# Editing a minibinder against an HPt domain protein

The target is an HPt domain-containing protein from Maricaulaceae, or possibly one domain of it: MLDDNRTGADTALLDGAHLHRYTGGDIALEVELYGLLRGQIISTLDALARAGNDAVLWQRLIHTLKGAARGVGAMALGEVCAAQENQPGDPAAITAIRAVAGQTLEAIDTELERRAA

The starting design is a 94-residue minibinder: SEEERERRLMRENHETLRAMLNVRNALLEEAKEAVAAGEDVEEVRERMVSELEEKAEEILAEFREKVSDPESIETMFDFADFPITSLAQAIAAL

Predicted starting complex, target first:
């Protein structure tokens, strides 16, 4: 589990300690935030696929997802968003974001399932 | 002490984020009622988002009066964009 939750030395799929600093251990709030981020990831990926090479829309969508990801503690997702912010419509950028987003969605689902058990 | 300061910061973070989410959730419920009553979804979305932006600005202003840590301020302001965008998307899906 820990190895699946990290993509590098300082880049976590979900940084629970970060989130705890902002929720104070309020489990209901954490569950809510994970759920909201899950929905944001899905809707942003759909919107990015439709944005084409519209640089303004691309940058807005990625900036918003980057902020949400970093706020909740999805640091790997935040980092890939930062890396691809200036690559509107680039298939490699979309692929990179989707790969990390998929891992992040799996981590969220695993974490929510763990808490429900 | 540094431990006491960290605990106070964690409490301020929690209260601020909880307040923003509570407002977002209340506005979403209000939006559901308005759309069910026949109001235009785009109009409802714009109204509720504008109201959340105003409330978030007030909540963040209070947070900045109590918190001086630059990293915490930046992170909380980034968090604030999230409830707003989330509300807009949730209403658009109605």
């Amino acid at each position: 589990m820990l190895d699946d939750n990290r993509t590098g030395a300082d880049t976590a799929l979900l940084d629970g300690a970060h989130l705890h600093r902002y929720t104070g251990g309020d489990i209901a709030l954490e569950v809510e935030l994970y759920g909201l981020l899950r929905g944001q990831i899905i809707s942003t990926l759909d919107a990015l696929a439709r944005a084409g090479n519209d640089a303004v829309l691309w940058q807005r969508l990625i900036h918003t997802l980057k902020g949400a990801a970093r706020g909740v503690g999805a640091m790997a997702l935040g980092e890939v968003c930062a890396a691809q912010e200036n690559q509107p419509g680039d298939p490699a950028a979309i692929t990179a974001i989707r790969a990390v987003a998929g891992q992040t969605l799996e981590a969220i689902d695993t974490e929510l399932e763990r808490r429900a058990a | 002490s540094e431990e006491e300061r960290e605990r106070r910061l964690m409490r301020e973070n929690h209260e601020t984020l909880r307040a923003m989410l509570n407002v977002r959730n209340a506005l979403l419920e209000e939006a559901k009622e308005a759309v069910a009553a026949g109001e235009d979804v785009e109009e409802v979305r714009e109204r509720m988002v504008s109201e959340l932006e105003e409330k978030a600005e007030e909540i963040l202003a209070e947070f900045r009066e109590k918190v001086s840590d630059p990293e915490s301020i930046e992170t909380m302001f980034d968090f604030a964009d999230f409830p707003i965008t989330s509300l807009a998307q949730a209403i658009a899906a109605l």

The site is largely helical. Binder helix 1 runs from target Arg21 and Tyr22, past the acidic Asp26 and Glu32, along a hydrophobic strip formed by Leu29, Leu33 and Leu36. Binder helix 3 shares part of this strip and also reaches target Gln40, Ala68, Gly71 and Val72.

All structures are predicted, and every binding outcome is inferred from them without measurement. Each trial edits the template, the best design so far, and is compared with it.

## Polar and hydrophobic contacts of helices 1 and 3

In trial 1, the predicted effect of Asn13Asp + Arg18Tyr on binding is strongly unfavorable. Asp13 still touches target Tyr22 but lacks the amide that donates a hydrogen bond to the backbone of target Arg21. Tyr18 gives up the salt bridges to target Asp26 and Glu32 and only grazes Leu29. Either edit, or both, could be responsible.

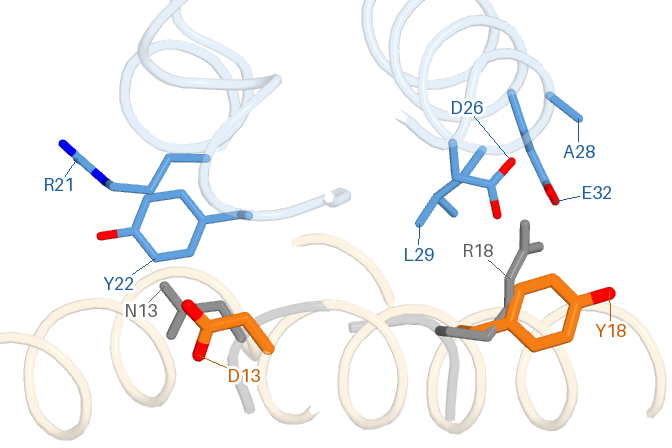
Arg18Tyr and Asn13Asp, with old side chains gray, new ones orange, and target residues including Arg21, Tyr22, Asp26 and Glu32 blue. In every panel, a dashed line is a polar contact in that particular model; the description keeps to bonds found in a majority of the models.

Trial 2, Leu21Ala + Met76Tyr, reads as a large loss for predicted binding. In the template, Leu21 lies against target Leu29, Glu32 and Leu33, and Met76 against target Tyr22. The variant cannot be placed reliably, so a cavity left by alanine or crowding by tyrosine remains conjecture.

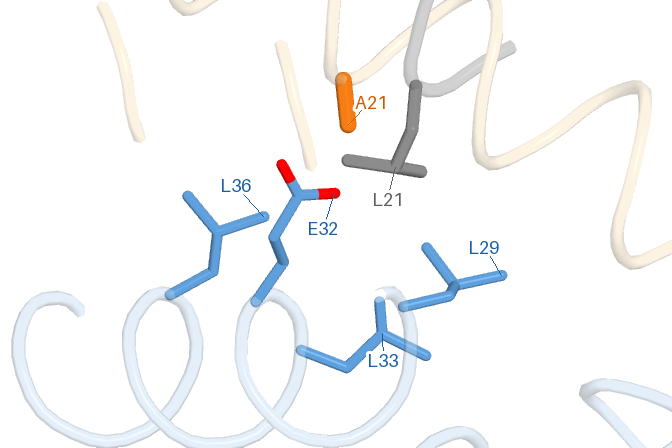
Leu21Ala beside target Leu29, Glu32, Leu33 and Leu36.

If the binder receives Met10Ile + Thr85Ser, as in trial 3, it is expected to bind more strongly. Met10 touches target His20, Arg21 and Gly24, whereas Ile10 touches only Arg21. Thr85 rests on target Thr64, while Ser85 merely brushes Thr64 and Gln40. These lighter contacts do not explain the gain, and neither edit can take sole credit. Both enter the template.

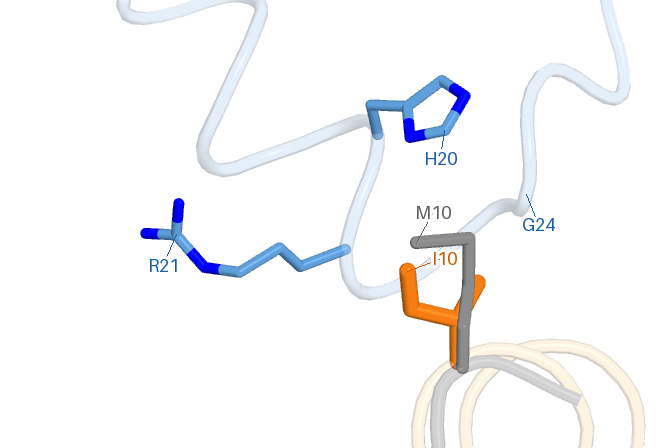
Met10Ile beside target His20, Arg21 and Gly24.

## Along the face of helix 1

In trial 4, Ile10Trp + Arg24Ile greatly weakens modelled binding. Trp10 keeps contact with target Arg21, but binder Asn13 loses its hydrogen bond to that residue's backbone, perhaps because the bulky ring shifts the local fit. Ile24 also fails to replace the arginine's contact with target Leu36, so the cause may be shared.

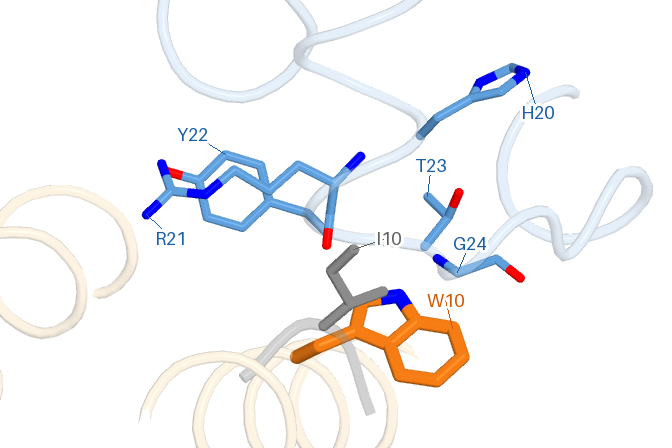
Ile10Trp beside the target segment from His20 to Gly24.

For Arg18Met + Asn25His, trial 5, the prediction is a probable wash. Met18 retains packing against target Leu29 without the salt bridges to Asp26 and Glu32, and His25 preserves the hydrogen bond to target Glu32. The bridges may be worth little, as is common where water competes for charged groups. The template is unchanged.

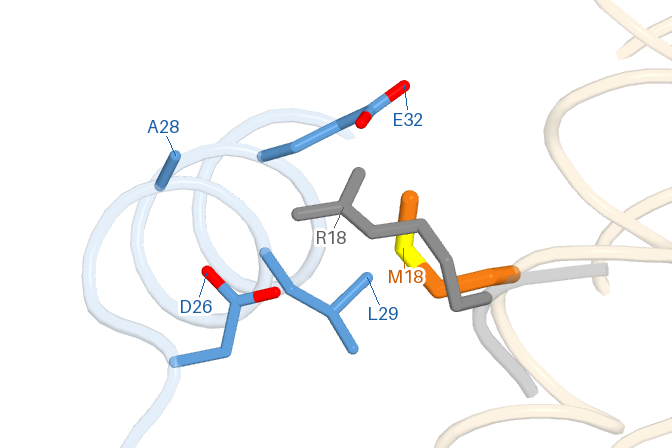
Arg18Met beside target Asp26, Leu29 and Glu32.

The computed effect of Ile10Glu + Phe79Leu in trial 6 is unfavorable. Position 10 exchanges contact with target Arg21 for Gly24, and the new acid forms no salt bridge with the arginine. Leu79 keeps target Gly71 and Val72 but trades Leu33 for Tyr22. Lost hydrophobic packing at either position could contribute.

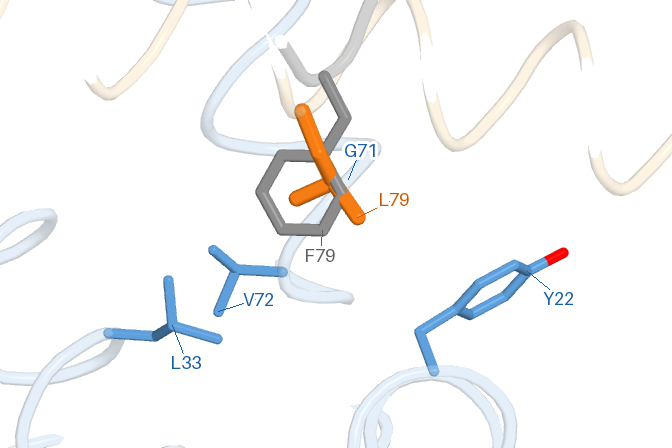
Phe79Leu among target Tyr22, Leu33, Gly71 and Val72.

Trial 7, Ile10Ser alone, amounts to a predicted loss for binding. Serine replaces the packing against target Arg21 with a hydrogen bond to its backbone, while binder Asn13 loses its own bond to that backbone. A moderately sized hydrophobic group at position 10 seems more useful, plausibly because it covers the nonpolar stem of the arginine.

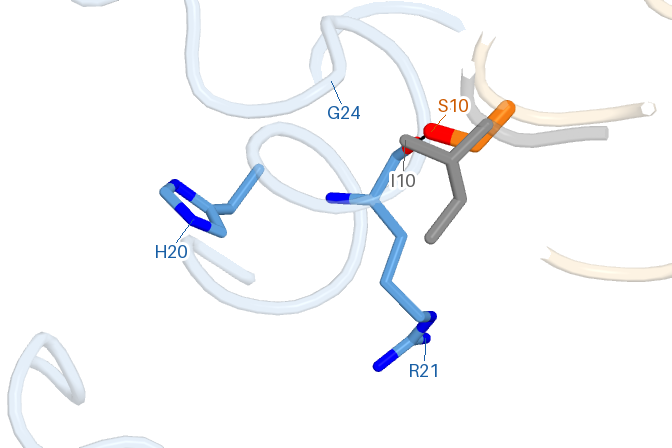
Ile10Ser beside target His20, Arg21 and Gly24.

With Arg24Pro, trial 8, the binder is expected to hold the target less strongly. Contact with target Leu36 disappears, and binder Leu21 and Asn25 both let go of target Glu32. Proline cannot donate a helical backbone hydrogen bond, so distortion of helix 1 may explain why its neighbors suffer too.

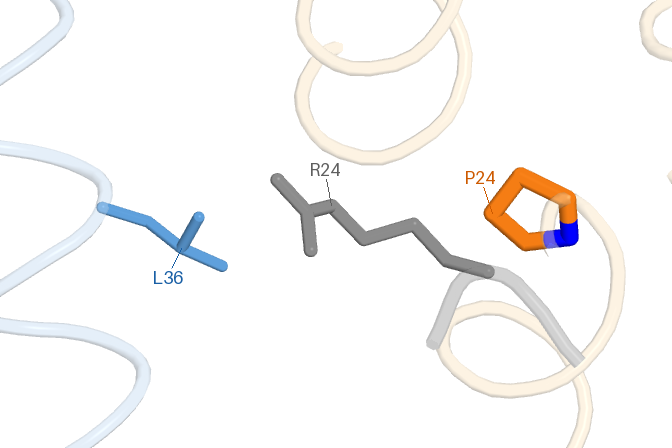
Arg24Pro beside target Leu36.

In trial 9, Leu21Ser + Arg24Gln sharply weakens predicted binding. The original side chains together cover target Leu29, Leu33 and Leu36, and the variant yields no dependable arrangement of the complex. A small polar serine probably suits this strip poorly, although its effect is not separated from that of the glutamine.

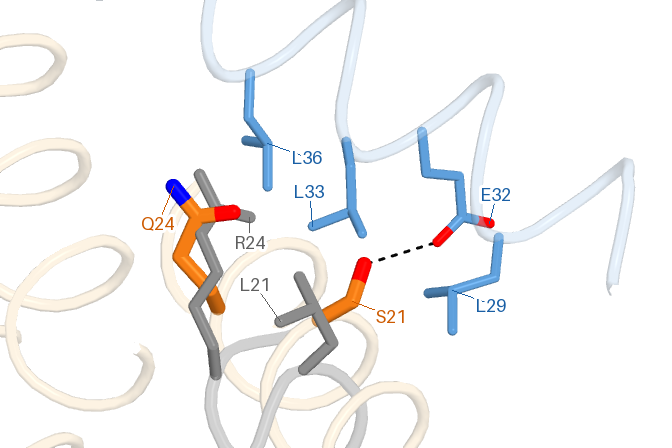
Leu21Ser and Arg24Gln along target Leu29, Glu32, Leu33 and Leu36.

## The pocket at target Ala68 and the acidic edge

Phe82Asp, trial 10, is computed to be a probable severe impairment. Phe82 sits among target Leu36, Leu37, Gln40 and Ala68. The variant's position on the target is uncertain, but moving a carboxylate out of water into such a largely nonpolar pocket would likely be costly.

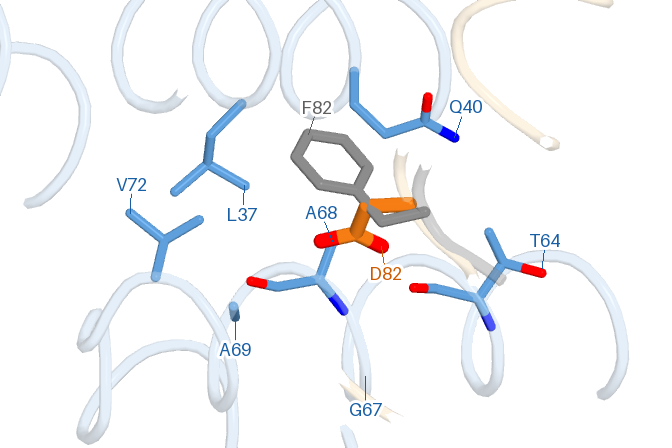
Phe82Asp laid onto the template's pose, near target Leu37, Gln40, Ala68 and Val72.

The predicted effect of Arg18Val in trial 11 is essentially null. Valine only skims target Asp26 and Leu29 and cannot form salt bridges, which supports the view that these bridges are dispensable. Binder Arg24 also leaves target Leu36, as it does in trial 5, without evident cost. The template keeps Arg18.

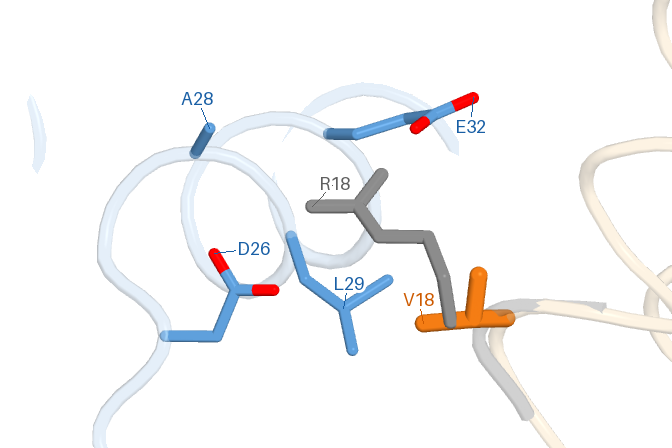
Arg18Val beside target Asp26, Leu29 and Glu32.

Given Phe82Leu in trial 12, the binder is expected to bind more strongly. Leucine keeps target Leu36, Gln40 and Ala68 while releasing Leu37. Elsewhere, binder Glu6 gains a salt bridge to target Arg21, binder Asp78 meets target Gly67, and binder Gln89 hydrogen-bonds to target Gln40. A smaller side chain that remains hydrophobic may let the helices settle more favorably. Leu82 joins the template.

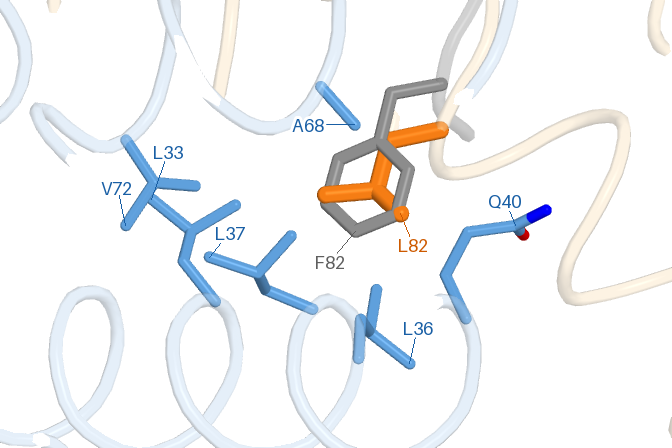
Phe82Leu among target Leu36, Leu37, Gln40 and Ala68.

## Along the face of helix 3

In trial 13, Phe79Leu + Ala88Gly leaves modelled binding about as it is. Leu79 holds target Tyr22, Gly71 and Val72 but loses Leu33, and position 88 has no lasting target contact in either form. Binder Glu71 gains a salt bridge to target Arg21, while binder Met76 leaves target Tyr22. An aromatic ring at 79 appears unnecessary, though the pair is not adopted.

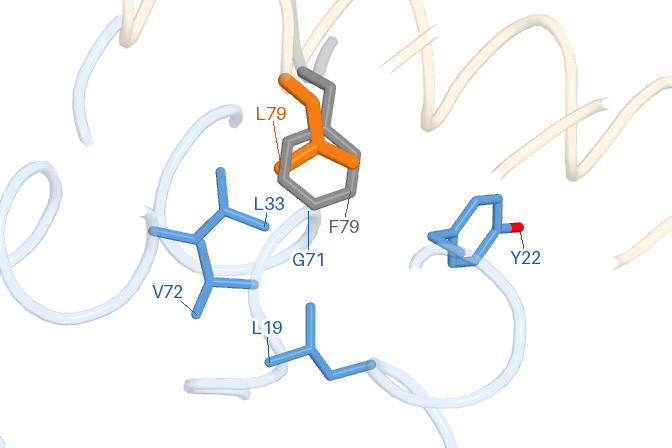
Phe79Leu near target Tyr22, Leu33, Gly71 and Val72.

Trial 14, Asp78Leu + Gln89Asn, is predicted to be a probable draw. Leu78 lies against target Gly67 as the aspartate does, suggesting that this contact needs no charge. The shorter Asn89 keeps the hydrogen bond to target Ser43 and loses the one to Gln40. Neither edit is carried forward.

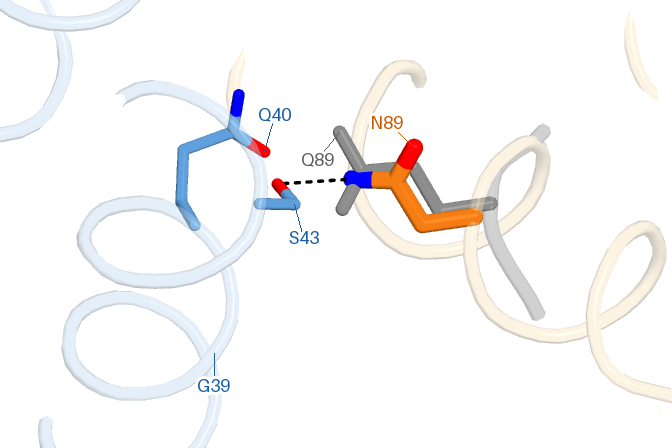
Gln89Asn beside target Gly39, Gln40 and Ser43.

## Around target Tyr22 and Glu32

In trial 15, Asn13Leu has an unfavorable computed effect on binding. Leucine still touches target Tyr22, but its side chain cannot hydrogen-bond to the backbone of Arg21. The backbone bond between binder His14 and target Tyr22 also goes. Since Asp13 in trial 1 likewise lacks a side-chain donor, the asparagine amide plausibly helps position this end of helix 1.

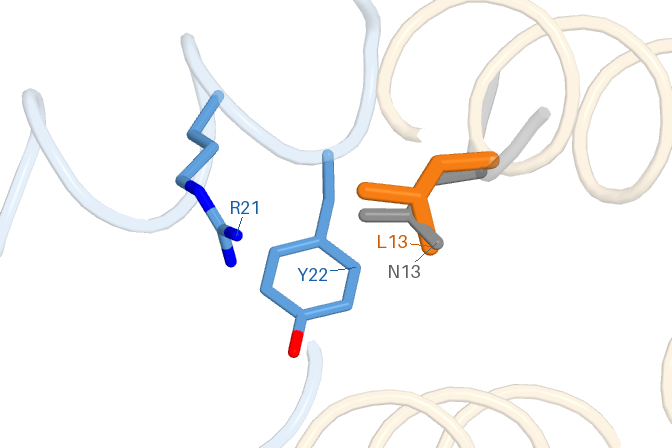
Asn13Leu beside target Arg21 and Tyr22.

Leu21Glu + Met76Tyr, trial 16, comes out as a large predicted loss. Glu21 retains contact with target Leu29 but leaves Leu33 and brings a negative charge close to target Glu32, which loses its hydrogen bond from binder Asn25. Tyr76 fails to maintain the contact with target Tyr22. Repulsion is a reasonable explanation, but Met76Tyr also appears in trial 2 and may carry its own cost.

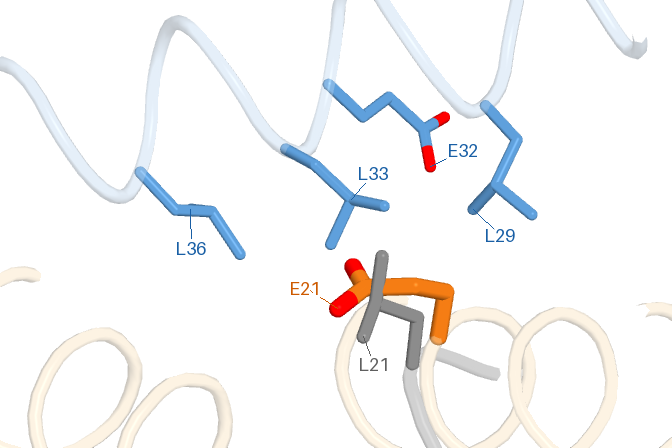
Leu21Glu beside target Leu29, Glu32 and Leu33.

## Helix 2 and the flank of helix 3

With Glu42Lys + Ala88Gly in trial 17, the binder is expected to bind about as strongly as before. Neither position makes persistent contact with the target before or after editing. The charge reversal on helix 2 is presumably too remote to matter, and the template stands.

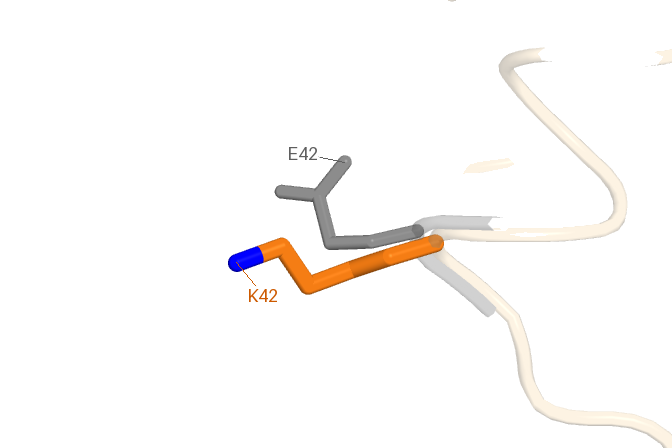
Glu42Lys, with no target residue near enough to draw.

In trial 18, Phe79Leu + Pro83Leu strengthens predicted binding. Leu79 again keeps target Tyr22, Gly71 and Val72 and loses Leu33. Leu83 lightly brushes target Leu36, where proline has no stable contact. Binder Thr75 gains target Gly71 and binder Glu71 pairs with target Arg21, while binder Gln89 loses its bond to target Ser43.

Because Phe79Leu brings no gain alongside Ala88Gly in trial 13, removing a proline from helix 3 may be what helps, by making the backbone more regular. Pro83Leu is never tested alone, however, so the gain belongs to the pair. Both edits are kept.

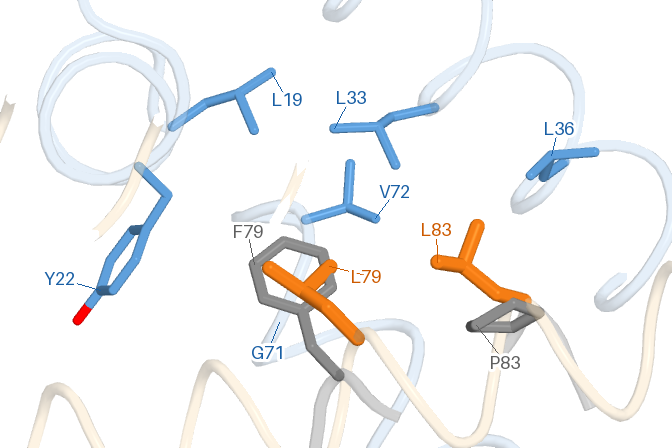
Phe79Leu and Pro83Leu near target Tyr22, Leu33, Leu36, Gly71 and Val72.

## The whole interface

The best design overall carries Met10Ile + Phe79Leu + Phe82Leu + Pro83Leu + Thr85Ser: SEEERERRLIRENHETLRAMLNVRNALLEEAKEAVAAGEDVEEVRERMVSELEEKAEEILAEFREKVSDPESIETMFDLADLLISSLAQAIAAL

Its predicted binding is far better than that of the starting design, and its interface is modelled with confidence.

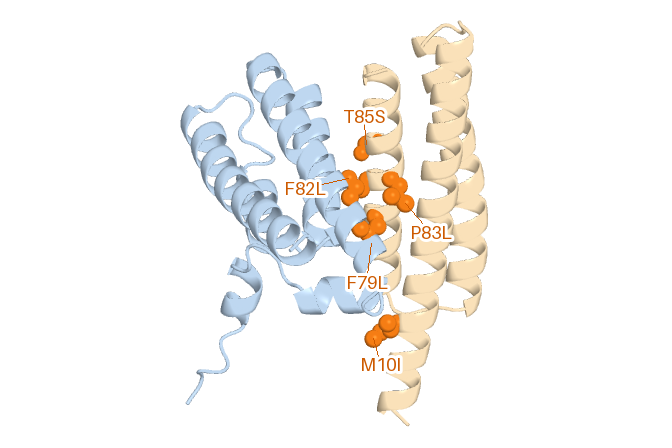
The final complex, with the target pale blue, the binder pale orange, and side chains that differ from the start as orange spheres.

The predictions favor medium-sized aliphatic side chains at the main packing positions. Binder Ile10 covers target Arg21, binder Leu21 meets target Leu29, binder Leu79 lies among target Tyr22, Gly71 and Val72, and binder Leu82 occupies the pocket by target Leu36 and Ala68. Single edits support the choices at 10 and 82, whereas the evidence at 21 and 79 comes from pairs.

Among polar contacts, the predictions favor an amide at binder position 13 to bond with the target backbone. Binder Arg18 can lose its salt bridges at little apparent cost, and binder positions 25, 78 and 89 tolerate the paired edits tried. The features to avoid on the binder appear to be acidic residues at 21 or 82, very small side chains at 21, polar or very bulky ones at 10, and proline within the contacting helices.